An arginine on a helix of the target, a helix-turn-helix protein from an unclassified Microbacterium, met both chains of the starting antibody Fv. Around it lay a glycine-rich loop, a glutamate, a second arginine and a largely nonpolar stretch of the last helix.

Target sequence: MTLIEEAQLLKALPTPAEARRIREAAGIGVGRLAAEVGVNRVTINMWETGKRRPRGEFRIRYARALADLKHVLEAA

Starting Fv: VH: EVKLVESGGDLVKPGGSLKLSCAASGFSSSVLLMSWVRQTPDKRLEWVATIWYPSGKKYYPDSVKGRFTISRDNAKNTLYLQIDSLKSEDTAIYFCARWLVRTLIWYWGQGTSVTVSS VL: DIVMTQSPATLSVTPGDRVSLSCRASQTIDHYLHWYQQKSHESPRLLIKFASTLVSGIPSRFSGSGSGSDFTLSINSVEPEDVGVYYCQNDMVALGTFGGGTKLEIK

Computed backbone of the complex, before any changes:
């Protein structure tokens, strides 16, 4: 993934509530998303409630996973 | 309308190898997860491999890690499971399954039988 | 690893009975729990998704409840066609684990 693509993903990162809605619309549990991002499920819960913010490489992985979910949902 | 057909199950000796295939038809492009699940003779179900379809990232339980390899050919709409270093405990019916976001359900195939005996 | 424990192992009932099948997770899985039915010589069929949502086409006598670590599948009036094995599966981890199953049989 290029630096330009990475920056675009990070700028398009959904709000915590929006991220939860995307995941739930795809029918995916927090554990499956956590595995894709490389974190534990508690971390996804904290990100979705706004108690913590994703940082560093995990922020990029999270943004990509959510973008993938949005793409699959739009293709449906 | 949607259909998953597994093939490649056989009788094999311990230490051998086997490649299972799962051909899909009637599916739209809303697939998110593709998986292999096995059912052992005692009727236990065990998820043994999963691909996150968009990224292609692969997941395995520790019990099969290093011996099982999931792969796909999207052009042929086919999922594979390579099983190496076969053990007697790998004896099972192997199902492929797909998670579709459009319907929010898992679609299962009929299964293919693998028997590992000396 | 999340261990899914189902009880009872076998449930023998008379048609018309109300039955409840239990599934317990070793850790909280919120509502990320699915129920499957497997009839003899068939692949598993999804009955209930996300603890309580009935799948389209499944008879309304089936319902699910619970959250966190304790879940119940209920059949409010058992039919002879309901014979089979019932599995719960957590959807909280990348490789969801299944319970050991509850065999439902008619006396």
């Amino acid at each position: 993934m290029t630096l330009i693509e990475e920056a675009q993903l990070l700028k398009a990162l959904p709000t915590p509530a929006e991220a939860r809605r995307i995941r739930e619309a795809a029918g995916i549990g927090v554990g499956r998303l956590a595995a894709e991002v490389g974190v534990n499920r508690v971390t996804i819960n904290m990100w979705e409630t706004g108690k913590r913010r994703p940082r560093g490489e995990f922020r990029i992985r999270y943004a990509r996973a959510l973008a993938d979910l949005k793409h699959v949902l739009e293709a449906a | 309308e949607v259909k998953l057909v597994e093939s490649g199950g056989d009788l094999v000796k311990p230490g051998g190898s086997l490649k299972l295939s799962c051909a899909a038809s009637g599916f739209s492009s809303s697939v998110l997860l593709m998986s292999w699940v096995r059912q052992t003779p005692d009727k236990r179900l065990e998820w043994v491999a999963t691909i996150w379809y968009p990224s292609g990232k692969k997941y395995y339980p520790d019990s099969v890690k290093g011996r099982f390899t999931i792969s796909r050919d999207n052009a042929k709409n086919t999922l594979y499971l390579q099983i190496d270093s076969l053990k007697s405990e790998d004896t099972a019916i192997y199902f492929c399954a797909r998670w579709l976001v459009r319907t929010l359900i898992w679609y299962w195939g009929q299964g293919t039988s693998v028997t590992v005996s000396s | 690893d999340i261990v899914m424990t189902q009880s009872p192992a076998t449930l023998s009932v008379t048609p018309g009975d109300r039955v409840s099948l239990s599934c317990r997770a070793s850790q909280t899985i919120d509502h990320y729990l699915h129920w499957y039915q497997q009839k003899s010589h068939e692949s598993p069929r999804l009955l209930i998704k996300f603890a309580s949502t009935l799948v389209s086409g499944i008879p309304s006598r089936f319902s699910g409840s619970g959250s966190g670590s304790d879940f119940t599948l209920s059949i409010n009036s058992v039919e002879p066609e309901d014979v089979g094995v019932y599995y719960c599966q957590n959807d909280m981890v990348a490789l969801g684990t299944f319970g050991g199953g509850t065999k439902l049989e008619i006396k």

All structures and binding effects described here came from calculation, not experiment. Binder residues are marked heavy or light, all others belong to the target, and numbering runs sequentially along each chain.

That first arginine, target R32, formed a salt bridge with light D91 and lay against heavy L33. Each round made one or more replacements in the parent, the best design up to that point.

## Round 1: heavy Y59L

Heavy Y59L, in CDR-H2, was predicted to be harmful. The tyrosine had rested on target A35 and hydrogen-bonded to both the backbone and side chain of E36. The variant could not be placed reliably on the target, but a leucine side chain cannot form those bonds, which may explain the loss.

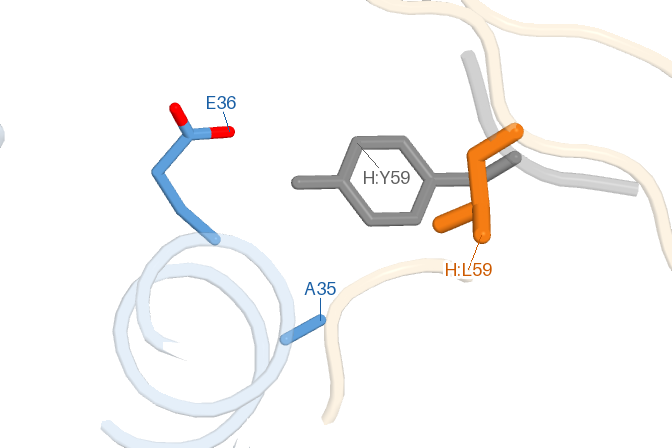
Heavy Y59L overlaid on the parent's pose, with the old side chain gray, the new one orange and target A35 and E36 blue. Dashes in these pictures mark polar contacts in a single prediction; some don't hold up in repeat predictions, and the text doesn't count them.

## Round 2: light M92L

The prediction for light M92L, in CDR-L3, was harmful. Methionine had lain against target V30 and R41 while its backbone bonded to that of G31. No dependable pose emerged, so it is only an inference that branched leucine fitted less well than flexible methionine.

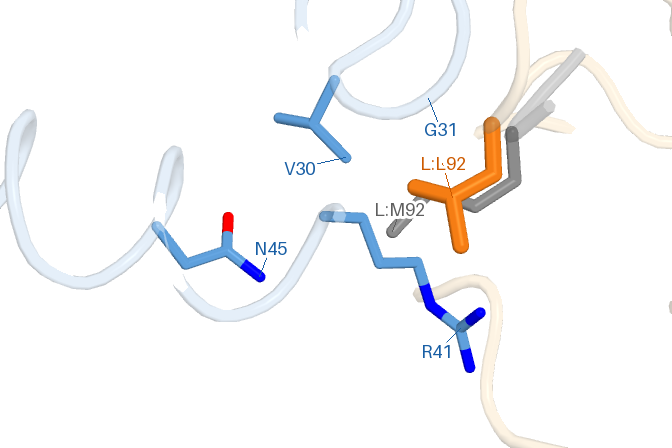
Light M92L overlaid on the parent's pose, beside target V30, G31, R41 and N45.

## Round 3: heavy Y59W

Heavy Y59W was predicted to be harmful, and its binding geometry was uncertain. Tryptophan kept an aromatic ring but, like leucine, lacked the hydroxyl. Together the two replacements suggested that tyrosine's hydrogen bonding to target E36 mattered more than nonpolar bulk.

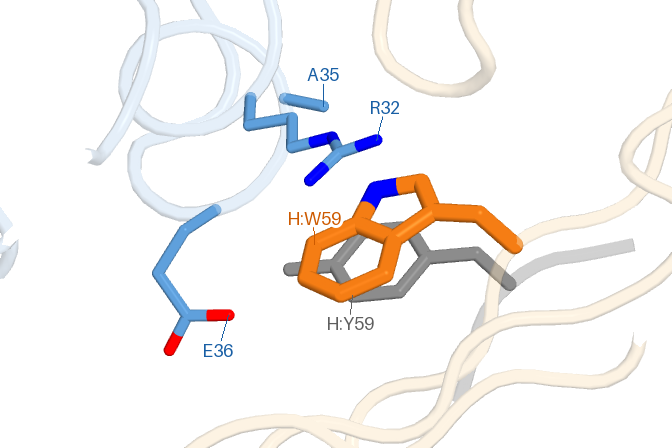
Heavy Y59W with target R32, A35 and E36.

## Round 4: heavy S29R

In CDR-H1, heavy S29R was computed to be harmful. Serine had only grazed target A75, and the variant had no trustworthy pose. A long, charged side chain may have been hard to accommodate, though the contacts gave no clear reason.

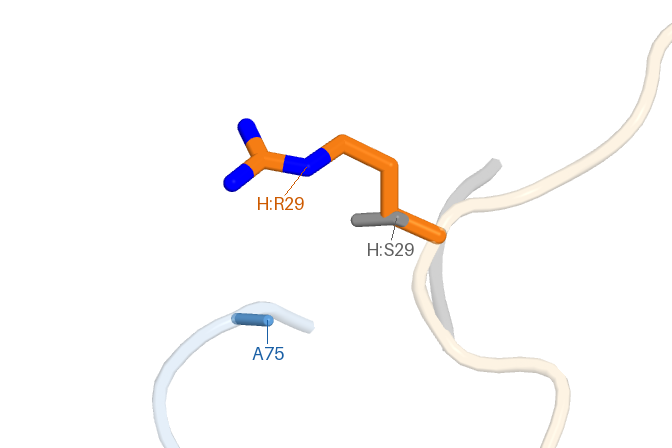
Heavy S29R superimposed on the parent's pose near target A75.

## Round 5: heavy L32I, light F50R and light G96P

Together, heavy L32I, light F50R and light G96P were predicted to be harmful. Heavy L32 had nestled against target I28 and L69, light F50 had covered G27, and light G96 had brushed R32. Altered branching, a new charge or a stiffened loop could each have interfered, but with no reliable structure and three simultaneous changes, none could be singled out.

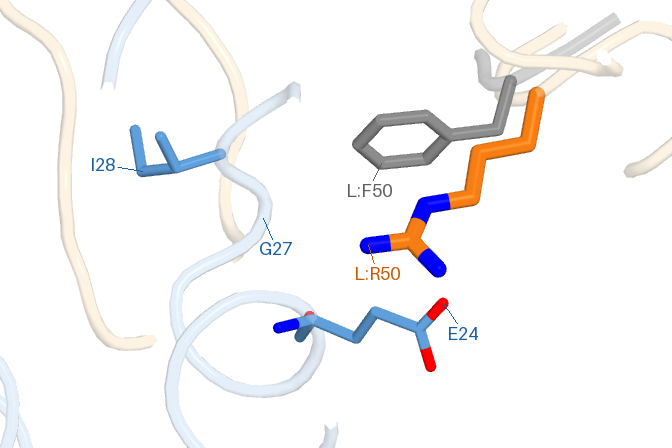
Light F50R overlaid on the parent's pose, with target E24, G27 and I28.

## Round 6: light T28W

Light T28W, in CDR-L1, came out as harmful in the prediction. Threonine had made no consistent contact with the target, and the variant's placement was unresolved, so the contacts did not explain the result.

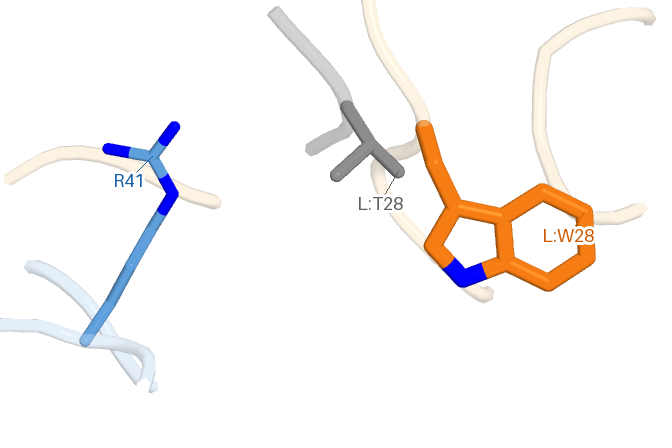
Light T28W with target R41.

## Round 7: heavy W106D

The CDR-H3 replacement heavy W106D was predicted to be harmful. Tryptophan had only just reached target R32. An aspartate near an arginine might seem attractive, but no convincing pose supported a salt bridge. The large ring may instead have been supporting the antibody's own loops.

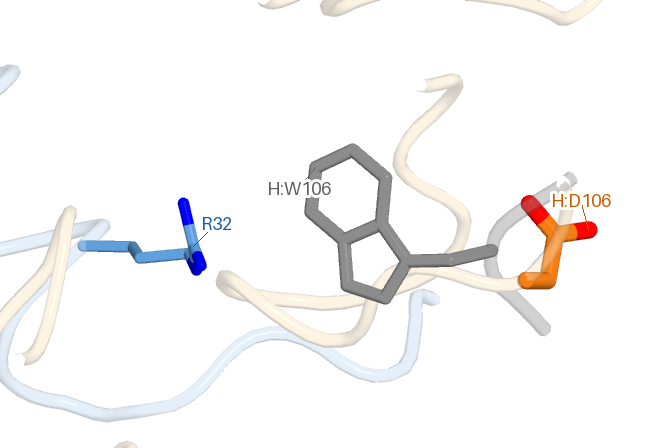
Heavy W106D superimposed on the parent's pose near target R32.

## Round 8: light D30G

A harmful effect was predicted for light D30G. This CDR-L1 aspartate had no stable partner on the target, and the variant could not be positioned with confidence. Glycine may have loosened the loop or removed useful negative charge near the target's arginines.

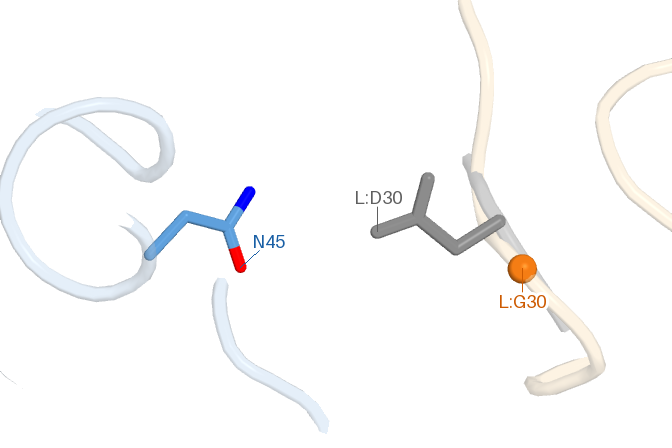
Light D30G overlaid on the parent's pose, with target N45.

## Round 9: heavy S55T

Heavy S55T, in CDR-H2, was predicted to be harmful, leaving the starting design as the parent. Serine had hydrogen-bonded to target E36. Threonine retained the hydroxyl, but its extra methyl group may have disturbed the bond's geometry; the modelled complex was too uncertain to tell.

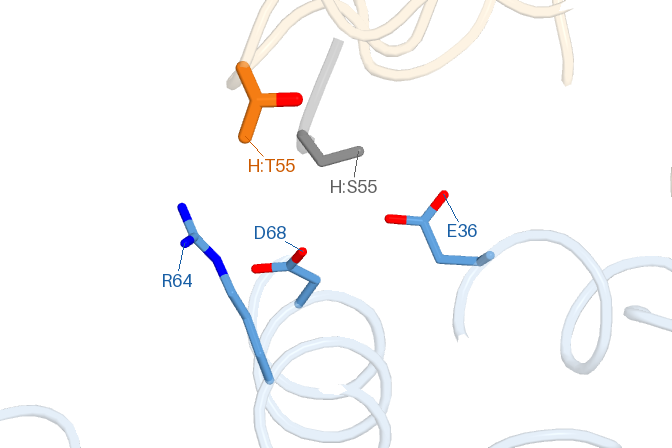
Heavy S55T laid onto the parent's pose, with target E36, R64 and D68.

## Round 10: heavy W99K

Heavy W99K, in CDR-H3, was predicted to be helpful and was carried forward. Tryptophan had lain over target G27 and bonded to the backbone of A26, whereas lysine bonded to the backbone of G27. A flexible amine suits the exposed carbonyls of such a loop.

The benefit may also have come from neighbours. Light Y32 gained a hydrogen bond to the target I28 backbone, heavy L104 met G27 and heavy W52 met R32, although heavy L32, K57 and V101 each gave up some contact.

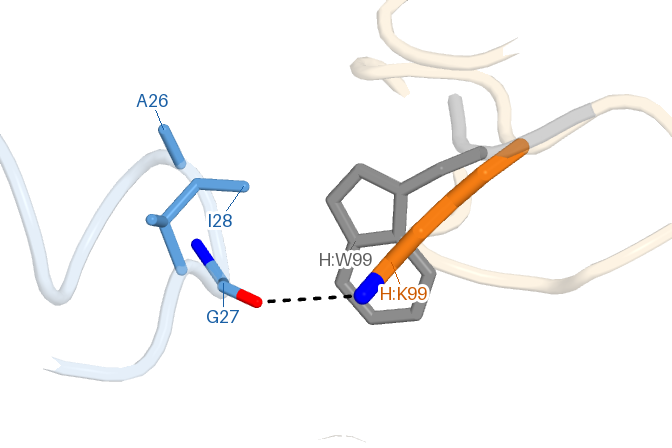
Heavy W99K with target A26, G27 and I28.

## Round 11: light M92D

Light M92D was predicted to be strongly helpful, and the variant became the parent. Methionine had leaned on target G29, V30 and R41, with backbone bonds to G31 and R32. Aspartate stayed against G29, hydrogen-bonded to the backbone of V30, G31 and R32, and engaged R41 through both its own backbone and a salt bridge. Light T28 lost its backbone bond to R41.

The start of a helix exposes backbone NH groups that welcome a carboxylate. With an arginine also nearby, this spot probably suited aspartate better than either methionine or the leucine tried earlier.

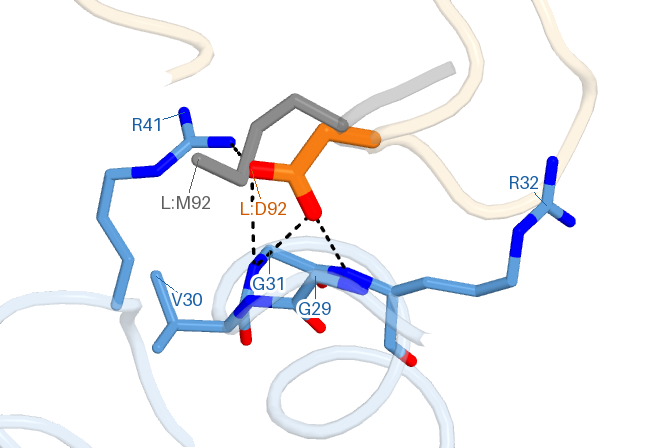
Light M92D with target G29, V30, G31, R32 and R41.

## Round 12: heavy S30Y, heavy K99W and light V93D

The combination of heavy S30Y, heavy K99W and light V93D was predicted to be helpful, and all three were kept. Where serine had skimmed target V72 and A75, tyrosine settled against H71 and V72. The restored tryptophan regained its contacts with A26 and G27, and light D93 kept the backbone bond to R32 that valine had made.

Heavy L32 also picked up target L69 and V72, and heavy W52 exchanged I28 for A65, while heavy V101 left A76 and heavy L104 left G27. Broader coverage of the last helix was a plausible cause, but no replacement was tested separately.

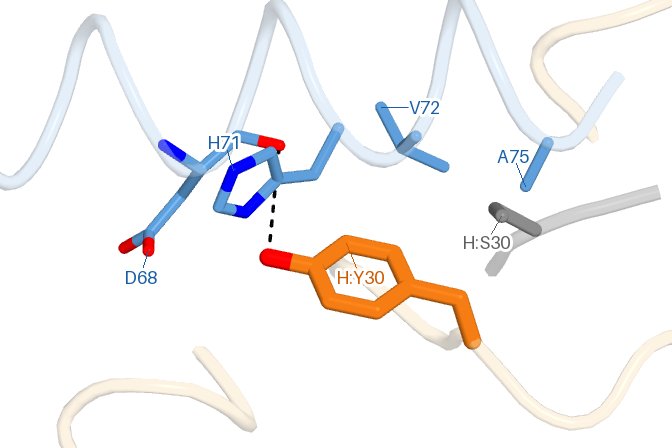
Heavy S30Y with target D68, H71, V72 and A75, the old binder laid onto the new pose.

## Round 13: light I29P

Light I29P was predicted to be harmless but offered no advantage, so the parent stayed. Isoleucine's glancing contact with target R41 disappeared, while light Y32 gained contact with G27. This CDR-L1 side chain apparently contributed little directly.

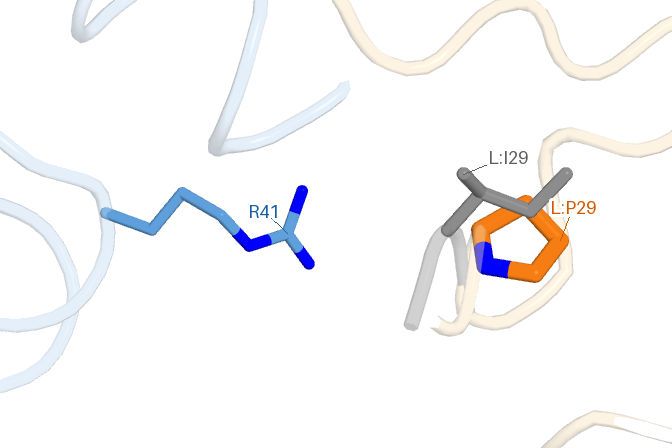
Light I29P with target R41.

## Round 14: heavy L104R

In CDR-H3, heavy L104R was predicted to be harmful. Leucine had sat against target A26, whereas arginine only skirted E24 through G27, forming no salt bridge with the glutamate. Despite gains at A76 and E36, heavy Y30 lost H71, heavy L32 lost V72 and heavy W52 lost A65. A compact nonpolar side chain seemed the better match for alanine.

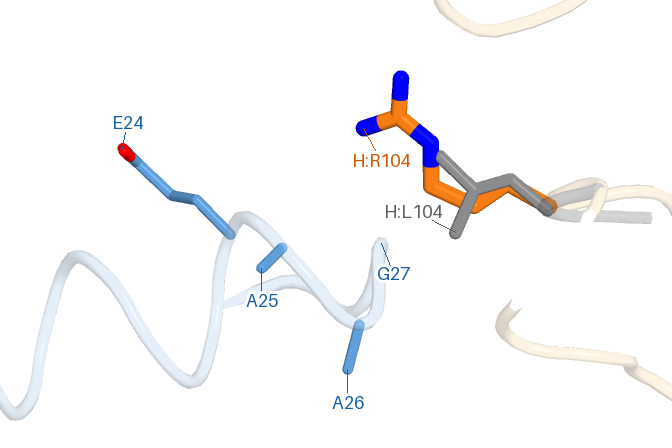
Heavy L104R with target E24, A25, A26 and G27.

## Round 15: heavy Y30G, light S52T and light D92L

Heavy Y30G, light S52T and light D92L were jointly predicted to be harmful. Glycine surrendered the ring's packing on target H71 and V72. Leucine still touched R41 and bonded to G31 through its backbone, but lost the salt bridge and the bonds to V30 and R32. Light position 52 had no lasting contact in either form, making the other two replacements the likelier causes.

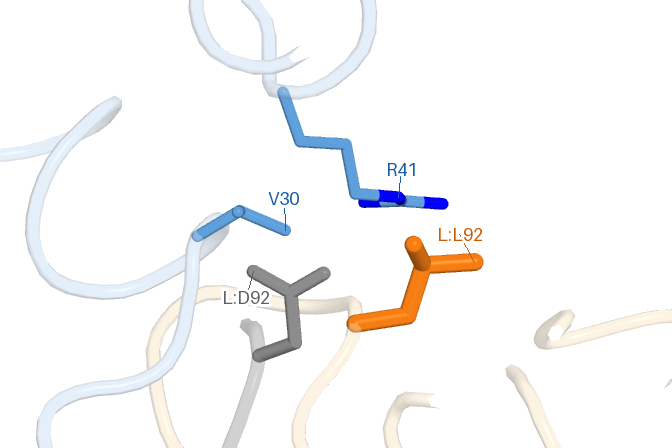
Light D92L with target V30 and R41, the old binder overlaid on the new pose.

## Round 16: heavy Y30N, heavy W106M and light A94F

A strongly harmful effect was predicted for heavy Y30N, heavy W106M and light A94F together. Asparagine met target A76 instead of H71 and V72, and methionine lost tryptophan's faint contact with R32. Phenylalanine pressed against R32 and A35 without alanine's backbone bond to R32. Heavy L32 and W52 also lost contacts on the last helix, suggesting a wider disturbance that could not be assigned to one replacement.

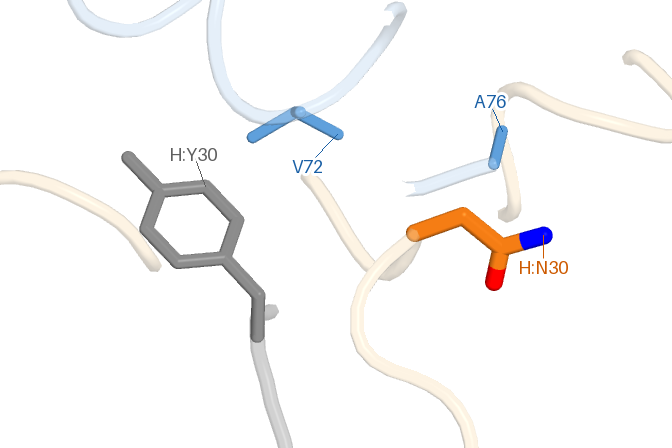
Heavy Y30N with target V72 and A76, the old binder overlaid on the new pose.

## Round 17: heavy Y59P, heavy V101T and light D91G

Combining heavy Y59P, heavy V101T and light D91G was predicted to be very harmful. Proline abandoned tyrosine's hydrogen bonds to target A35 and E36, threonine kept V72 but traded L73 for A26, and glycine removed the salt bridge to R32. Losing polar anchors on both chains probably accounted for much of the damage, though their shares were unknown.

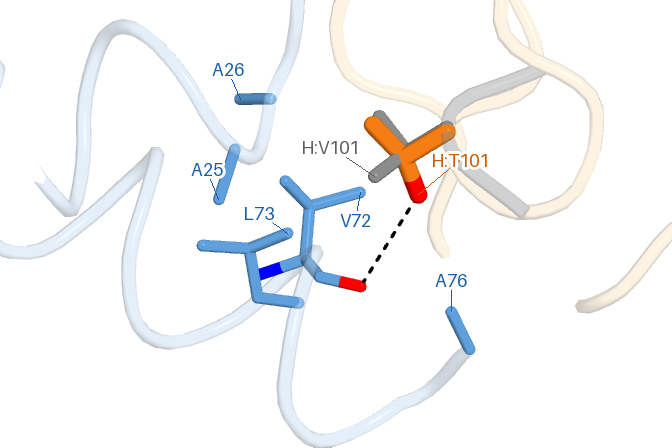
Heavy V101T with target A25, A26, V72, L73 and A76.

## Round 18: heavy L33W

Heavy L33W, in CDR-H1, was predicted to be harmful. Both side chains lay against target R32, and light D91 gained a backbone bond to it. However, heavy W52 lost its contact with A65 and its hydrogen bond to D68, suggesting that the larger ring displaced a useful neighbour.

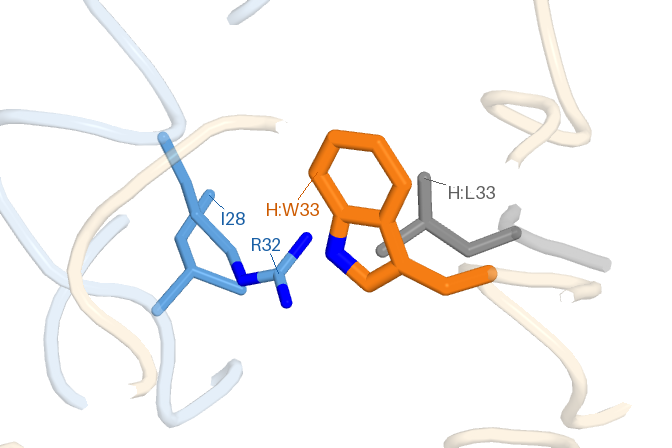
Heavy L33W with target I28 and R32.

## The final design and the target's preferences

The best design was the parent from round 12, predicted to be far better than the start. It carried heavy S30Y, light M92D and light V93D, with heavy position 99 back at tryptophan.

Final Fv: VH: EVKLVESGGDLVKPGGSLKLSCAASGFSSYVLLMSWVRQTPDKRLEWVATIWYPSGKKYYPDSVKGRFTISRDNAKNTLYLQIDSLKSEDTAIYFCARWLVRTLIWYWGQGTSVTVSS VL: DIVMTQSPATLSVTPGDRVSLSCRASQTIDHYLHWYQQKSHESPRLLIKFASTLVSGIPSRFSGSGSGSDFTLSINSVEPEDVGVYYCQNDDDALGTFGGGTKLEIK

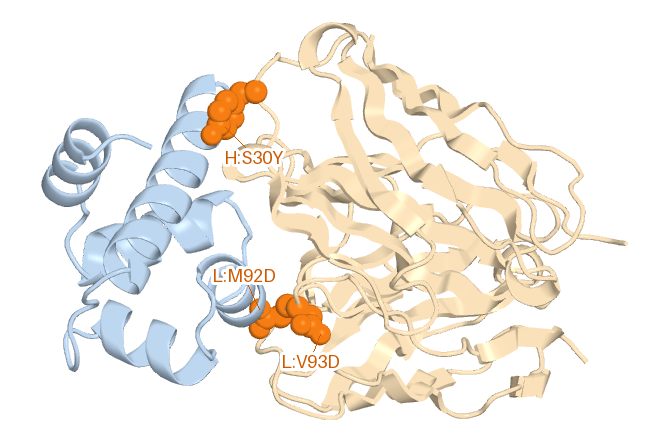
The whole final complex, with the target pale blue, the binder pale orange and the side chains that differ from the start as orange spheres.

The predictions favored acidic side chains facing the target's arginines. The clearest evidence was for light D92, which paired with R41 and bonded to the backbone from V30 to R32. In the confidently modelled final complex, light D91 also paired with R32 and light D30 with R41. Around target E36, they favored the hydroxyls of heavy Y59 and S55, where even similar residues fared worse.

Along the last helix, the favored design used aromatic and nonpolar side chains at heavy Y30, L32, W52 and V101. Heavy L104, heavy W99 and light F50 covered target A26 and G27, although lysine, another hydrogen-bond donor, did better at heavy position 99 when tested alone. The predictions argued against extra bulk at heavy L33, arginine at heavy S29 or L104, aspartate at heavy W106, and removing the polar groups that met target R32, E36 and R41.